Researcher: The target is an acyl-CoA thioesterase from the Terrabacteria group: MTTEGLLVAEKEIEVNGYDIDAMGVVSNIVYIRWFEDLRTAFINQHMNYSTMINQGISPILMKTEAEYKVPVTIHDKPVGRIYLVKASKMKWVFQFEIVSAHGVHCIGTQTGGFYRLSDKKITSVPQVFQDILATK

The starting binder is a nanobody: QVQLVEYGGGSVQAGGYLRLSCVASGSTSIFLLMGWYRQAPGKERELVASILTSGDTYYADSVKGRFTISRDNAKNTVYLQMNSLKPEDTAVYYCAAYRPSPTYRQYWGQGTQVTVSS

Here is the predicted structure of the unmutated complex.
Amino acid sequence: MTTEGLLVAEKEIEVNGYDIDAMGVVSNIVYIRWFEDLRTAFINQHMNYSTMINQGISPILMKTEAEYKVPVTIHDKPVGRIYLVKASKMKWVFQFEIVSAHGVHCIGTQTGGFYRLSDKKITSVPQVFQDILATK
Amino acid sequence: QVQLVEYGGGSVQAGGYLRLSCVASGSTSIFLLMGWYRQAPGKERELVASILTSGDTYYADSVKGRFTISRDNAKNTVYLQMNSLKPEDTAVYYCAAYRPSPTYRQYWGQGTQVTVSS
């Protein structure tokens, strides 16, 4: 059994006509956009981009994995969730799910870190994010 | 440990009604998606109805207008009101719940028998 991550953000997802591909379902790339929207919602609760720029750091995404299950259609009202699985000095890991009443549509994982803007080298994940799991 | 226990099954005559409930225990988290499946003898298990925490619902075509799914998030319980029952509704009804994890996980109850006689 795997350890559950900490739920850190949730969003109702609007499915738009331009998200729909030729087969009448949401294009696979759109789910990656939804993952980014969820990640952005979480990060902004703790440290917005202005603060990161002032501190000279930026998140860097290194890996995305997605498993596509039941396709989303224009009639679905999905909810997206993001879970913080890991926030250590060297890396962060998020897990995602896109779910509607029709079923589980997609689950995913993203792994990354932070880099220093001045020299583009890997630097520590900000303590504010590490502390979220430490109090779990 | 998560456990799902179904209640409310039984025998009724065609045109009757039953109300099923499923109580989830062993979890402090609200399940995002809960639902009911059924399996008749010799058939595959099929989705009957499901409900998200938002209240959005799905119904199989065979039960639309006759069955109503609802949930009580505080009690971690899902309900299925089954009206205008037909002999074709005879099956074992299973509660299901989806719980997020690093890997996808769906939990199942033991099932409750529903029998609808002519």

Where do they meet?

Modeller: On target strands carrying Arg81, Tyr83, Glu97 and Val99, and nearby loops, including Ala101 and His102. The binder uses CDR1 (Leu32, Leu33), CDR2 (around Leu52 to Tyr58) and CDR3 (Tyr98 to Tyr104), numbered sequentially along the chain. All structures and changes in binding here are predictions, not measurements.

Researcher: Binder Tyr104 rests against target Lys69, Val104 and Ile107. After Y104W, how does the candidate compare with the running best, for now the starting design?

Modeller: It is predicted to bind worse. Tryptophan keeps Ile107 and reaches target Gln95 but leaves Lys69 and Val104, while binder Pro102 loses target Thr3. The larger ring may displace CDR3.

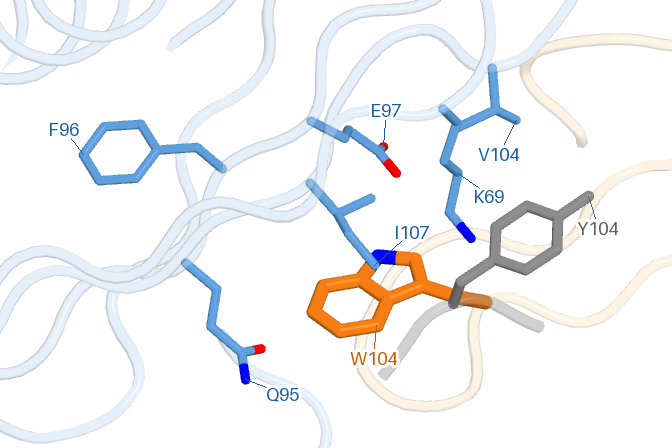
Y104W near target Lys69, Gln95, Val104 and Ile107, with the old side chain gray, the new orange and target residues blue. The close-ups each come from a single predicted structure, whose polar contacts are dashed; the text goes by what most predictions agree on, which may be fewer bonds.

Researcher: Binder Leu32 touches target Arg81 and Val99, and binder Pro102 meets target Thr3, with a backbone hydrogen bond to Gln95. How do L32M and P102L look together?

Modeller: Poor; predicted binding deteriorates. No reliable placement emerges. Losing proline's rigidity could matter, but the replacements cannot be separated.

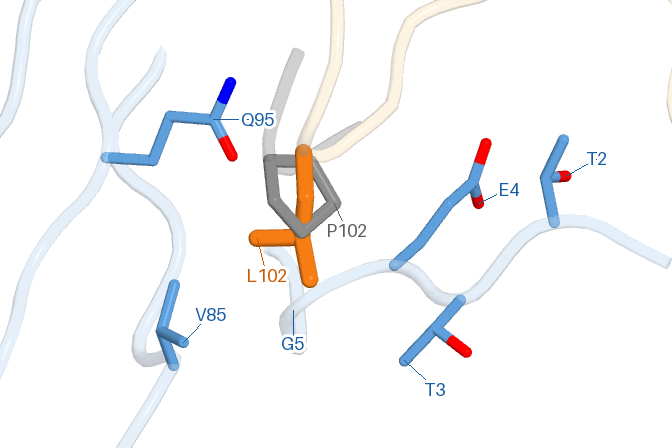
P102L near target Thr3, Glu4 and Gln95.

Researcher: Binder Leu33 lies against target Val99, Ala101 and Gly103. Does L33H strengthen or weaken the complex?

Modeller: It weakens the modelled complex greatly, leaving the pose uncertain. A polar ring probably fits this small nonpolar patch badly.

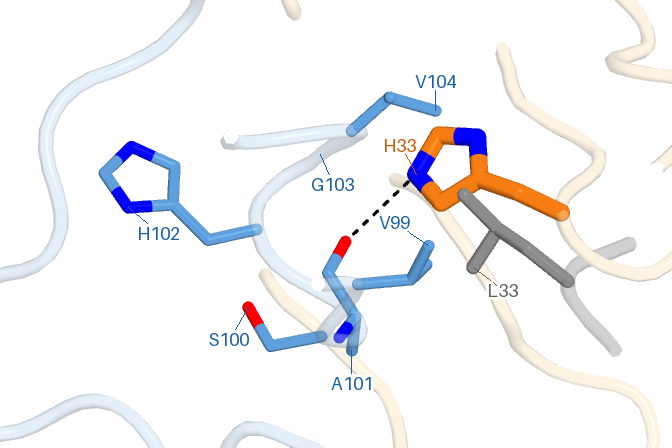
L33H near target Val99, Ala101 and Gly103.

Researcher: Binder Leu52 covers target Val99, Ser100 and Ala101. True or false: L52S would cost binding.

Modeller: True, the predicted loss is large. No convincing pose remains, perhaps because small, polar serine cannot bury the surface leucine covers.

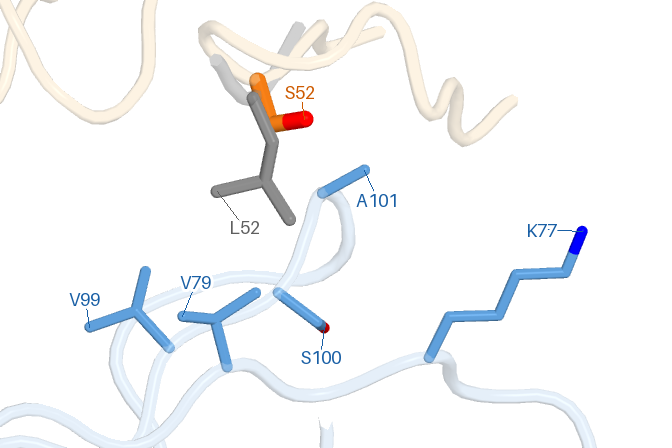
L52S near target Val99, Ser100 and Ala101.

Researcher: Binder Tyr58 leans on target Ala101 and His102. How does Y58N change affinity?

Modeller: The prediction is about unchanged. Asparagine touches the same residues, so a ring seems dispensable. Elsewhere, binder Ser29 and Leu32 gain target Leu7 and Glu97, respectively, but binder Arg99 approaches the like-charged target Arg81. The starting design remains the running best.

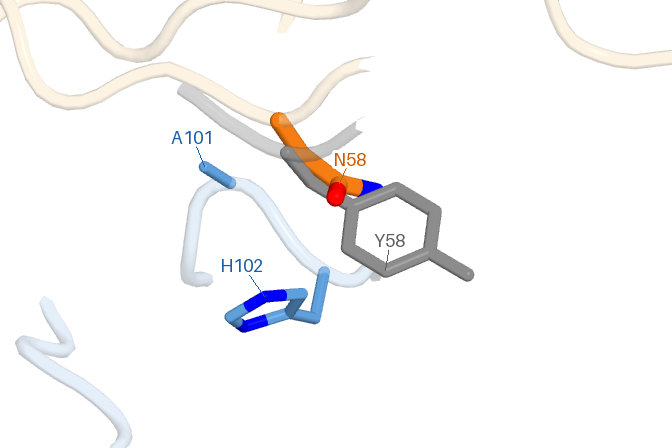
Y58N beside target Ala101 and His102.

Researcher: Binder Leu33 sits on the target's Val99 patch, and binder Ser101 grazes target Glu4 and Gln95. How does a candidate with L33Y and S101G compare?

Modeller: It is expected to bind far worse, and has no dependable pose. Tyrosine may crowd the patch, echoing histidine, though glycine could also loosen CDR3.

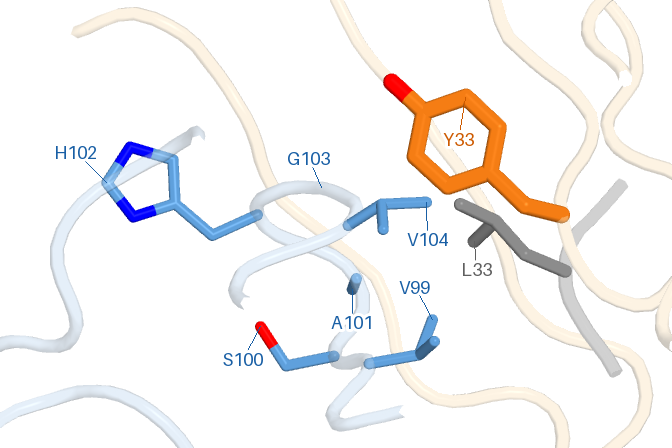
L33Y near target Val99, Ala101 and Gly103.

Researcher: Next are L33I, S54N and P100E. Besides Leu33's patch, binder Ser54 skims target Glu12, and binder Pro100 touches target Tyr83 and Glu97. How do these look?

Modeller: Promising: predicted binding improves, making this the running best. Ile33 keeps only Gly103, and Asn54 brushes target Val79. Glu100 forms a salt bridge with target Arg81, though close to negative Glu97, and binder Asp56 now forms one with target Lys77. The charge pairs may explain the gain, but no replacement is isolated.

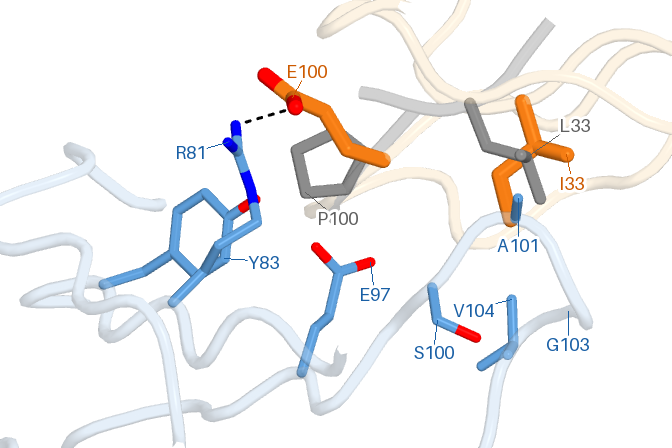
L33I and P100E with target Arg81, Tyr83, Glu97 and Gly103.

Researcher: So binder Glu100 pairs with target Arg81 while neighbouring Glu97. Does E100S strengthen or weaken the complex?

Modeller: It strengthens the predicted complex greatly and is carried forward. Serine hydrogen-bonds to target Tyr83 and Glu97, and binder Tyr104 trades target Ile107 for Tyr83. Replacing repulsion from Glu97 with hydrogen bonding apparently outweighs the lost salt bridge.

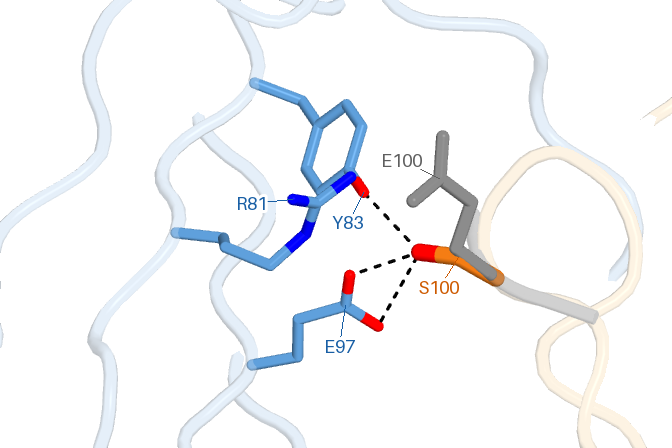
E100S among target Arg81, Tyr83 and Glu97.

Researcher: Binder Asp56 pairs with target Lys77, and binder Tyr104 now contacts target Tyr83, Gln95 and Glu97. True or false: D56S with Y104F would cost binding.

Modeller: True, predicted binding falls. Phenylalanine keeps those contacts and adds target Ile107, but Ser56 merely grazes target Ala101, and binder Ser100 loses its bond to Tyr83. The missing salt bridge is a plausible cause, though not an isolated one.

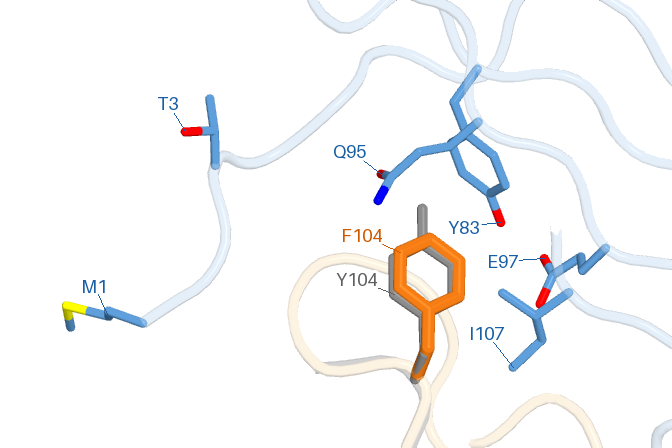
Y104F near target Tyr83, Gln95, Glu97 and Ile107.

Researcher: Binder Ser101 touches target Tyr83, while binder Pro102 touches target Glu4 and hydrogen-bonds to Thr3, backbone to backbone. How do S101Y and P102V change affinity?

Modeller: They are predicted to lower it. Tyr101 reaches target Gln95, Glu97 and Ile107, with a backbone bond to Glu97, and Val102 meets Glu4, Gly5 and Tyr83. But binder Ser100 loses its hydrogen bonds, and binder Tyr104 exchanges Tyr83 for Lys69. The new packing seems to disrupt a better arrangement.

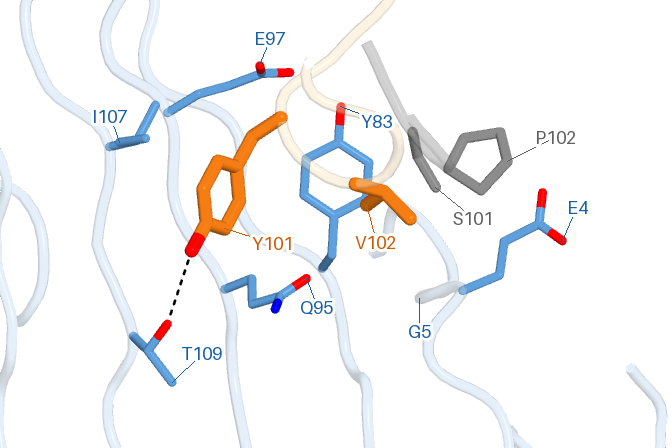
S101Y and P102V near target Glu4, Tyr83 and Glu97, with the old binder laid onto the new pose.

Researcher: Binder Asp56 pairs with target Lys77, and binder Ser100 bonds to target Tyr83 and Glu97. Following D56F and S100N, how does the candidate compare?

Modeller: It binds far worse in the prediction, without a trustworthy pose. Phenylalanine cannot form the salt bridge, and asparagine may be too long for serine's place; either could be responsible.

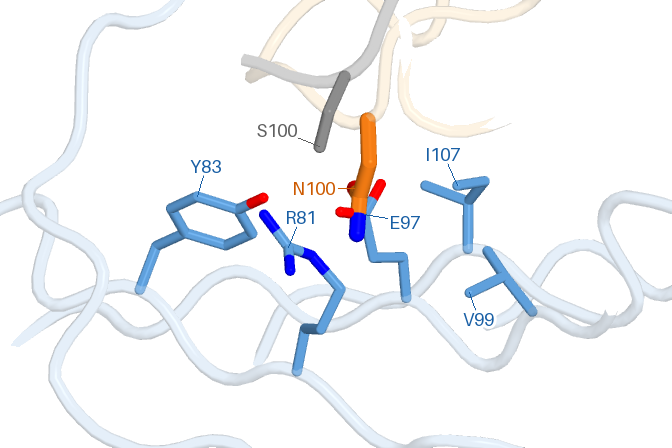
S100N near target Arg81, Tyr83 and Glu97, with the variant laid onto the earlier design's pose.

Researcher: Binder Ile33 touches only target Gly103, and binder Tyr104 touches target Tyr83, Gln95 and Glu97. How does I33L with Y104F look?

Modeller: Promising: computed binding improves, and both replacements enter the running best. Leucine recovers target Val99 and Ala101, and phenylalanine adds Ile107. Binder Tyr98 and Pro102 gain target Val99 and Thr2, respectively. Fuller nonpolar packing probably helps. Y104F has now accompanied a loss and a gain, so its own effect is unresolved.

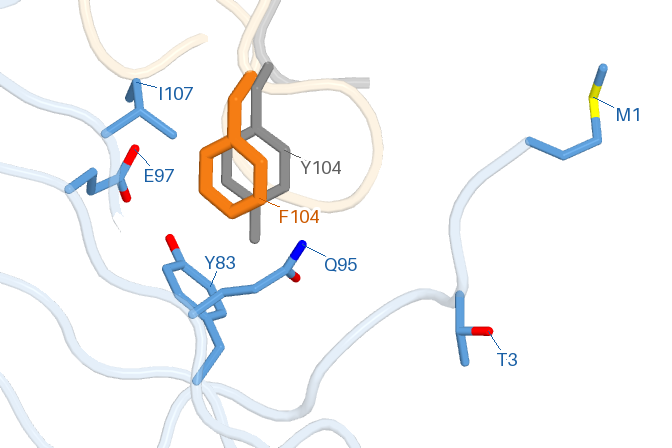
Y104F beside target Tyr83, Gln95, Glu97 and Ile107.

Researcher: Binder Leu32 touches target Arg81 and Val99, binder Leu52 touches target Ser100 and Ala101, and the binder's own Ser100 bonds to target Glu97. Do L32R, L52R and S100G strengthen or weaken the complex?

Modeller: They weaken it sharply in the prediction, and the placement becomes unreliable. The arginines would bring positive charge near target Arg81 and Lys77, while glycine removes the bonding hydroxyl. Any of these could contribute.

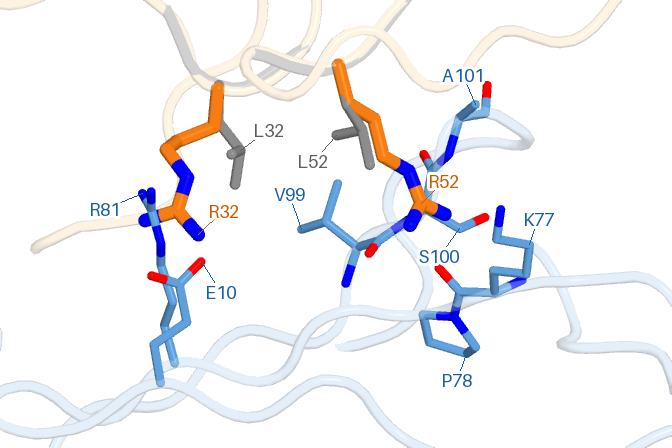
L52R and L32R near target Lys77, Arg81 and Val99, with the variant laid onto the earlier design's pose.

Researcher: Binder Leu52 contacts target Ser100 and Ala101, and binder Tyr58 contacts target Ala101 and His102. True or false: L52H with Y58I would cost binding.

Modeller: True, a large loss is predicted, with no credible pose. Histidine may, like serine, be too polar at position 52, but this pair alone cannot show that.

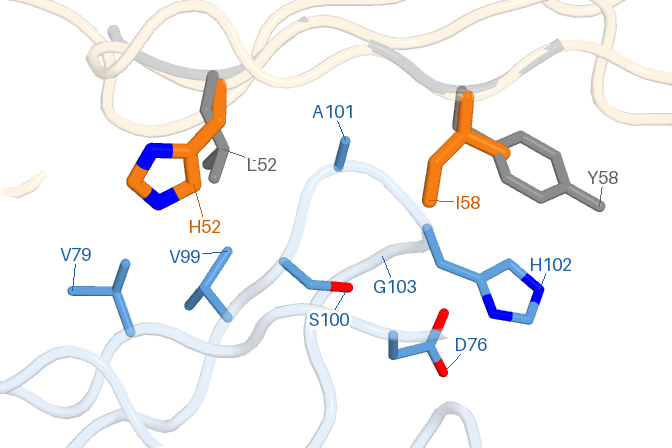
Y58I and L52H near target Val99, Ala101 and His102, with the variant laid onto the earlier design's pose.

Researcher: Binder Asp56 pairs with target Lys77, binder Ser100 bonds to target Glu97, and binder Ser101 touches target Tyr83 and bonds to Gly5's backbone. How do D56S, S100P and S101T change affinity?

Modeller: Predicted affinity drops. Threonine preserves Ser101's contacts, but Pro100 touches Glu97 without hydrogen bonding, and Ser56 only skims target Ala101. The lost polar interactions are the likelier causes.

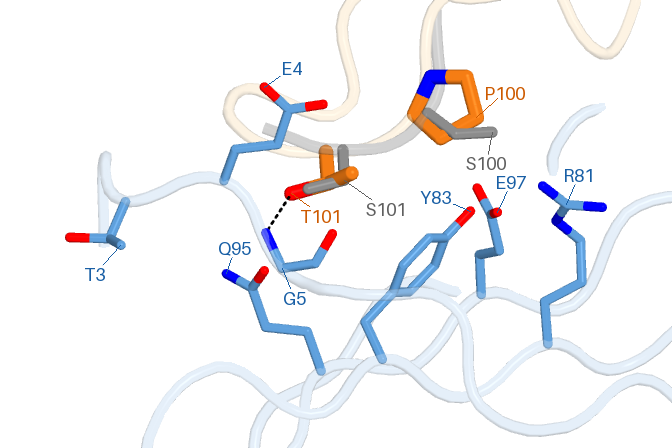
S101T and S100P near target Gly5, Tyr83 and Glu97.

Researcher: Binder Asn54 brushes target Val79, binder Asp56 pairs with target Lys77, and binder Phe104 lies against target Tyr83, Gln95, Glu97 and Ile107. How does a candidate with N54Y, D56Q and F104L compare?

Modeller: It is expected to bind far worse, and its pose is doubtful. It loses a negative charge and an aromatic ring while adding bulk at position 54, so the blame cannot be assigned.

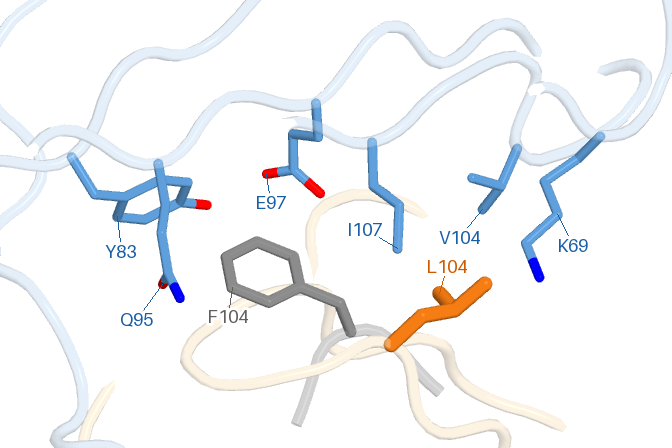
F104L near target Tyr83, Gln95, Glu97 and Ile107.

Researcher: Binder Tyr58 rests on target Ala101 and His102. How does Y58I look alone?

Modeller: Poor; modelled binding declines. Isoleucine keeps those partners, and binder Leu32 gains target Glu97, so the contacts do not explain it. Since asparagine was tolerated in the starting design, isoleucine's branched, nonpolar shape may be the problem. The loss is smaller than with L52H included, which suggests histidine added harm.

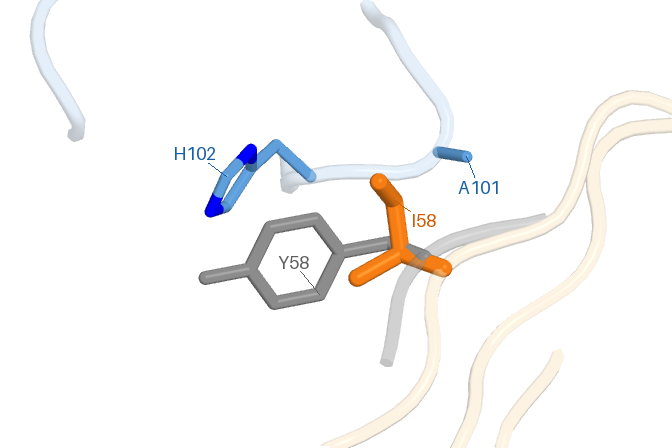
Y58I beside target Ala101 and His102.

Researcher: Binder Leu32 meets target Arg81 and Val99, binder Tyr58 meets target Ala101 and His102, and binder Pro102 meets target Thr2 and Glu4. Do L32R, Y58R and P102F strengthen or weaken the complex?

Modeller: They greatly weaken the predicted complex, which has no settled pose. Repulsion between Arg32 and target Arg81 is plausible, as is a reshaped CDR3, but neither is isolated.

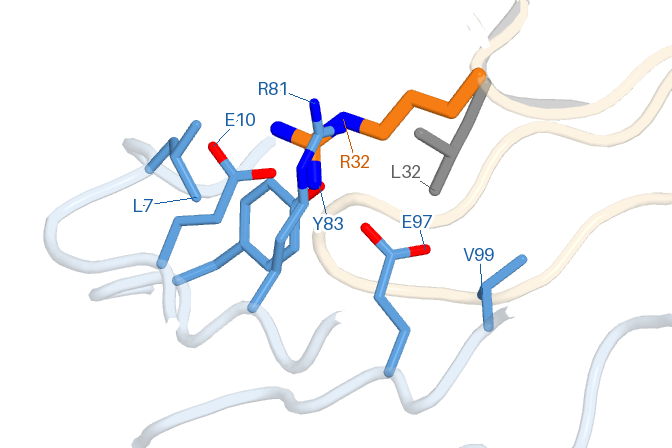
L32R near target Arg81 and Val99, with the variant laid onto the earlier design's pose.

Researcher: Which design is best overall?

Modeller: The running best after I33L and Y104F: QVQLVEYGGGSVQAGGYLRLSCVASGSTSIFLLMGWYRQAPGKERELVASILTNGDTYYADSVKGRFTISRDNAKNTVYLQMNSLKPEDTAVYYCAAYRSSPTFRQYWGQGTQVTVSS

It differs from the start by S54N, P100S and Y104F. It is predicted to bind far better, with a confidently modelled interface.

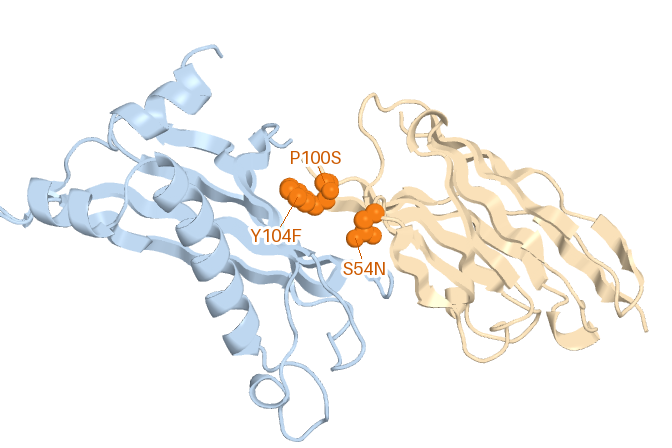
The whole final complex, target pale blue and binder pale orange, with side chains that differ from the start as orange spheres.

Researcher: What does this target want from a binder?

Modeller: The predictions favor aliphatic side chains, here leucines, at binder positions 33 and 52, over the target's Val99 to Gly103 stretch. Beside target Glu97, they favor a small, neutral hydrogen-bond donor, serine, at binder position 100. Those preferences rest on single replacements, as do tyrosine over isoleucine and the tolerance of asparagine at 58, and tyrosine over tryptophan at 104.

With less direct support, they favor keeping binder Leu32, Asp56 opposite target Lys77, Ser101, Pro102, and phenylalanine or tyrosine at 104. Binder Ser50 hydrogen-bonds to the backbone of target Ala101, and binder Tyr98 to target Glu97, but neither is varied.

They disfavor polar or bulky replacements for the central leucines, negative charge beside target Glu97, probably positive charge beside target Arg81, and extra CDR3 bulk that disturbs existing hydrogen bonds.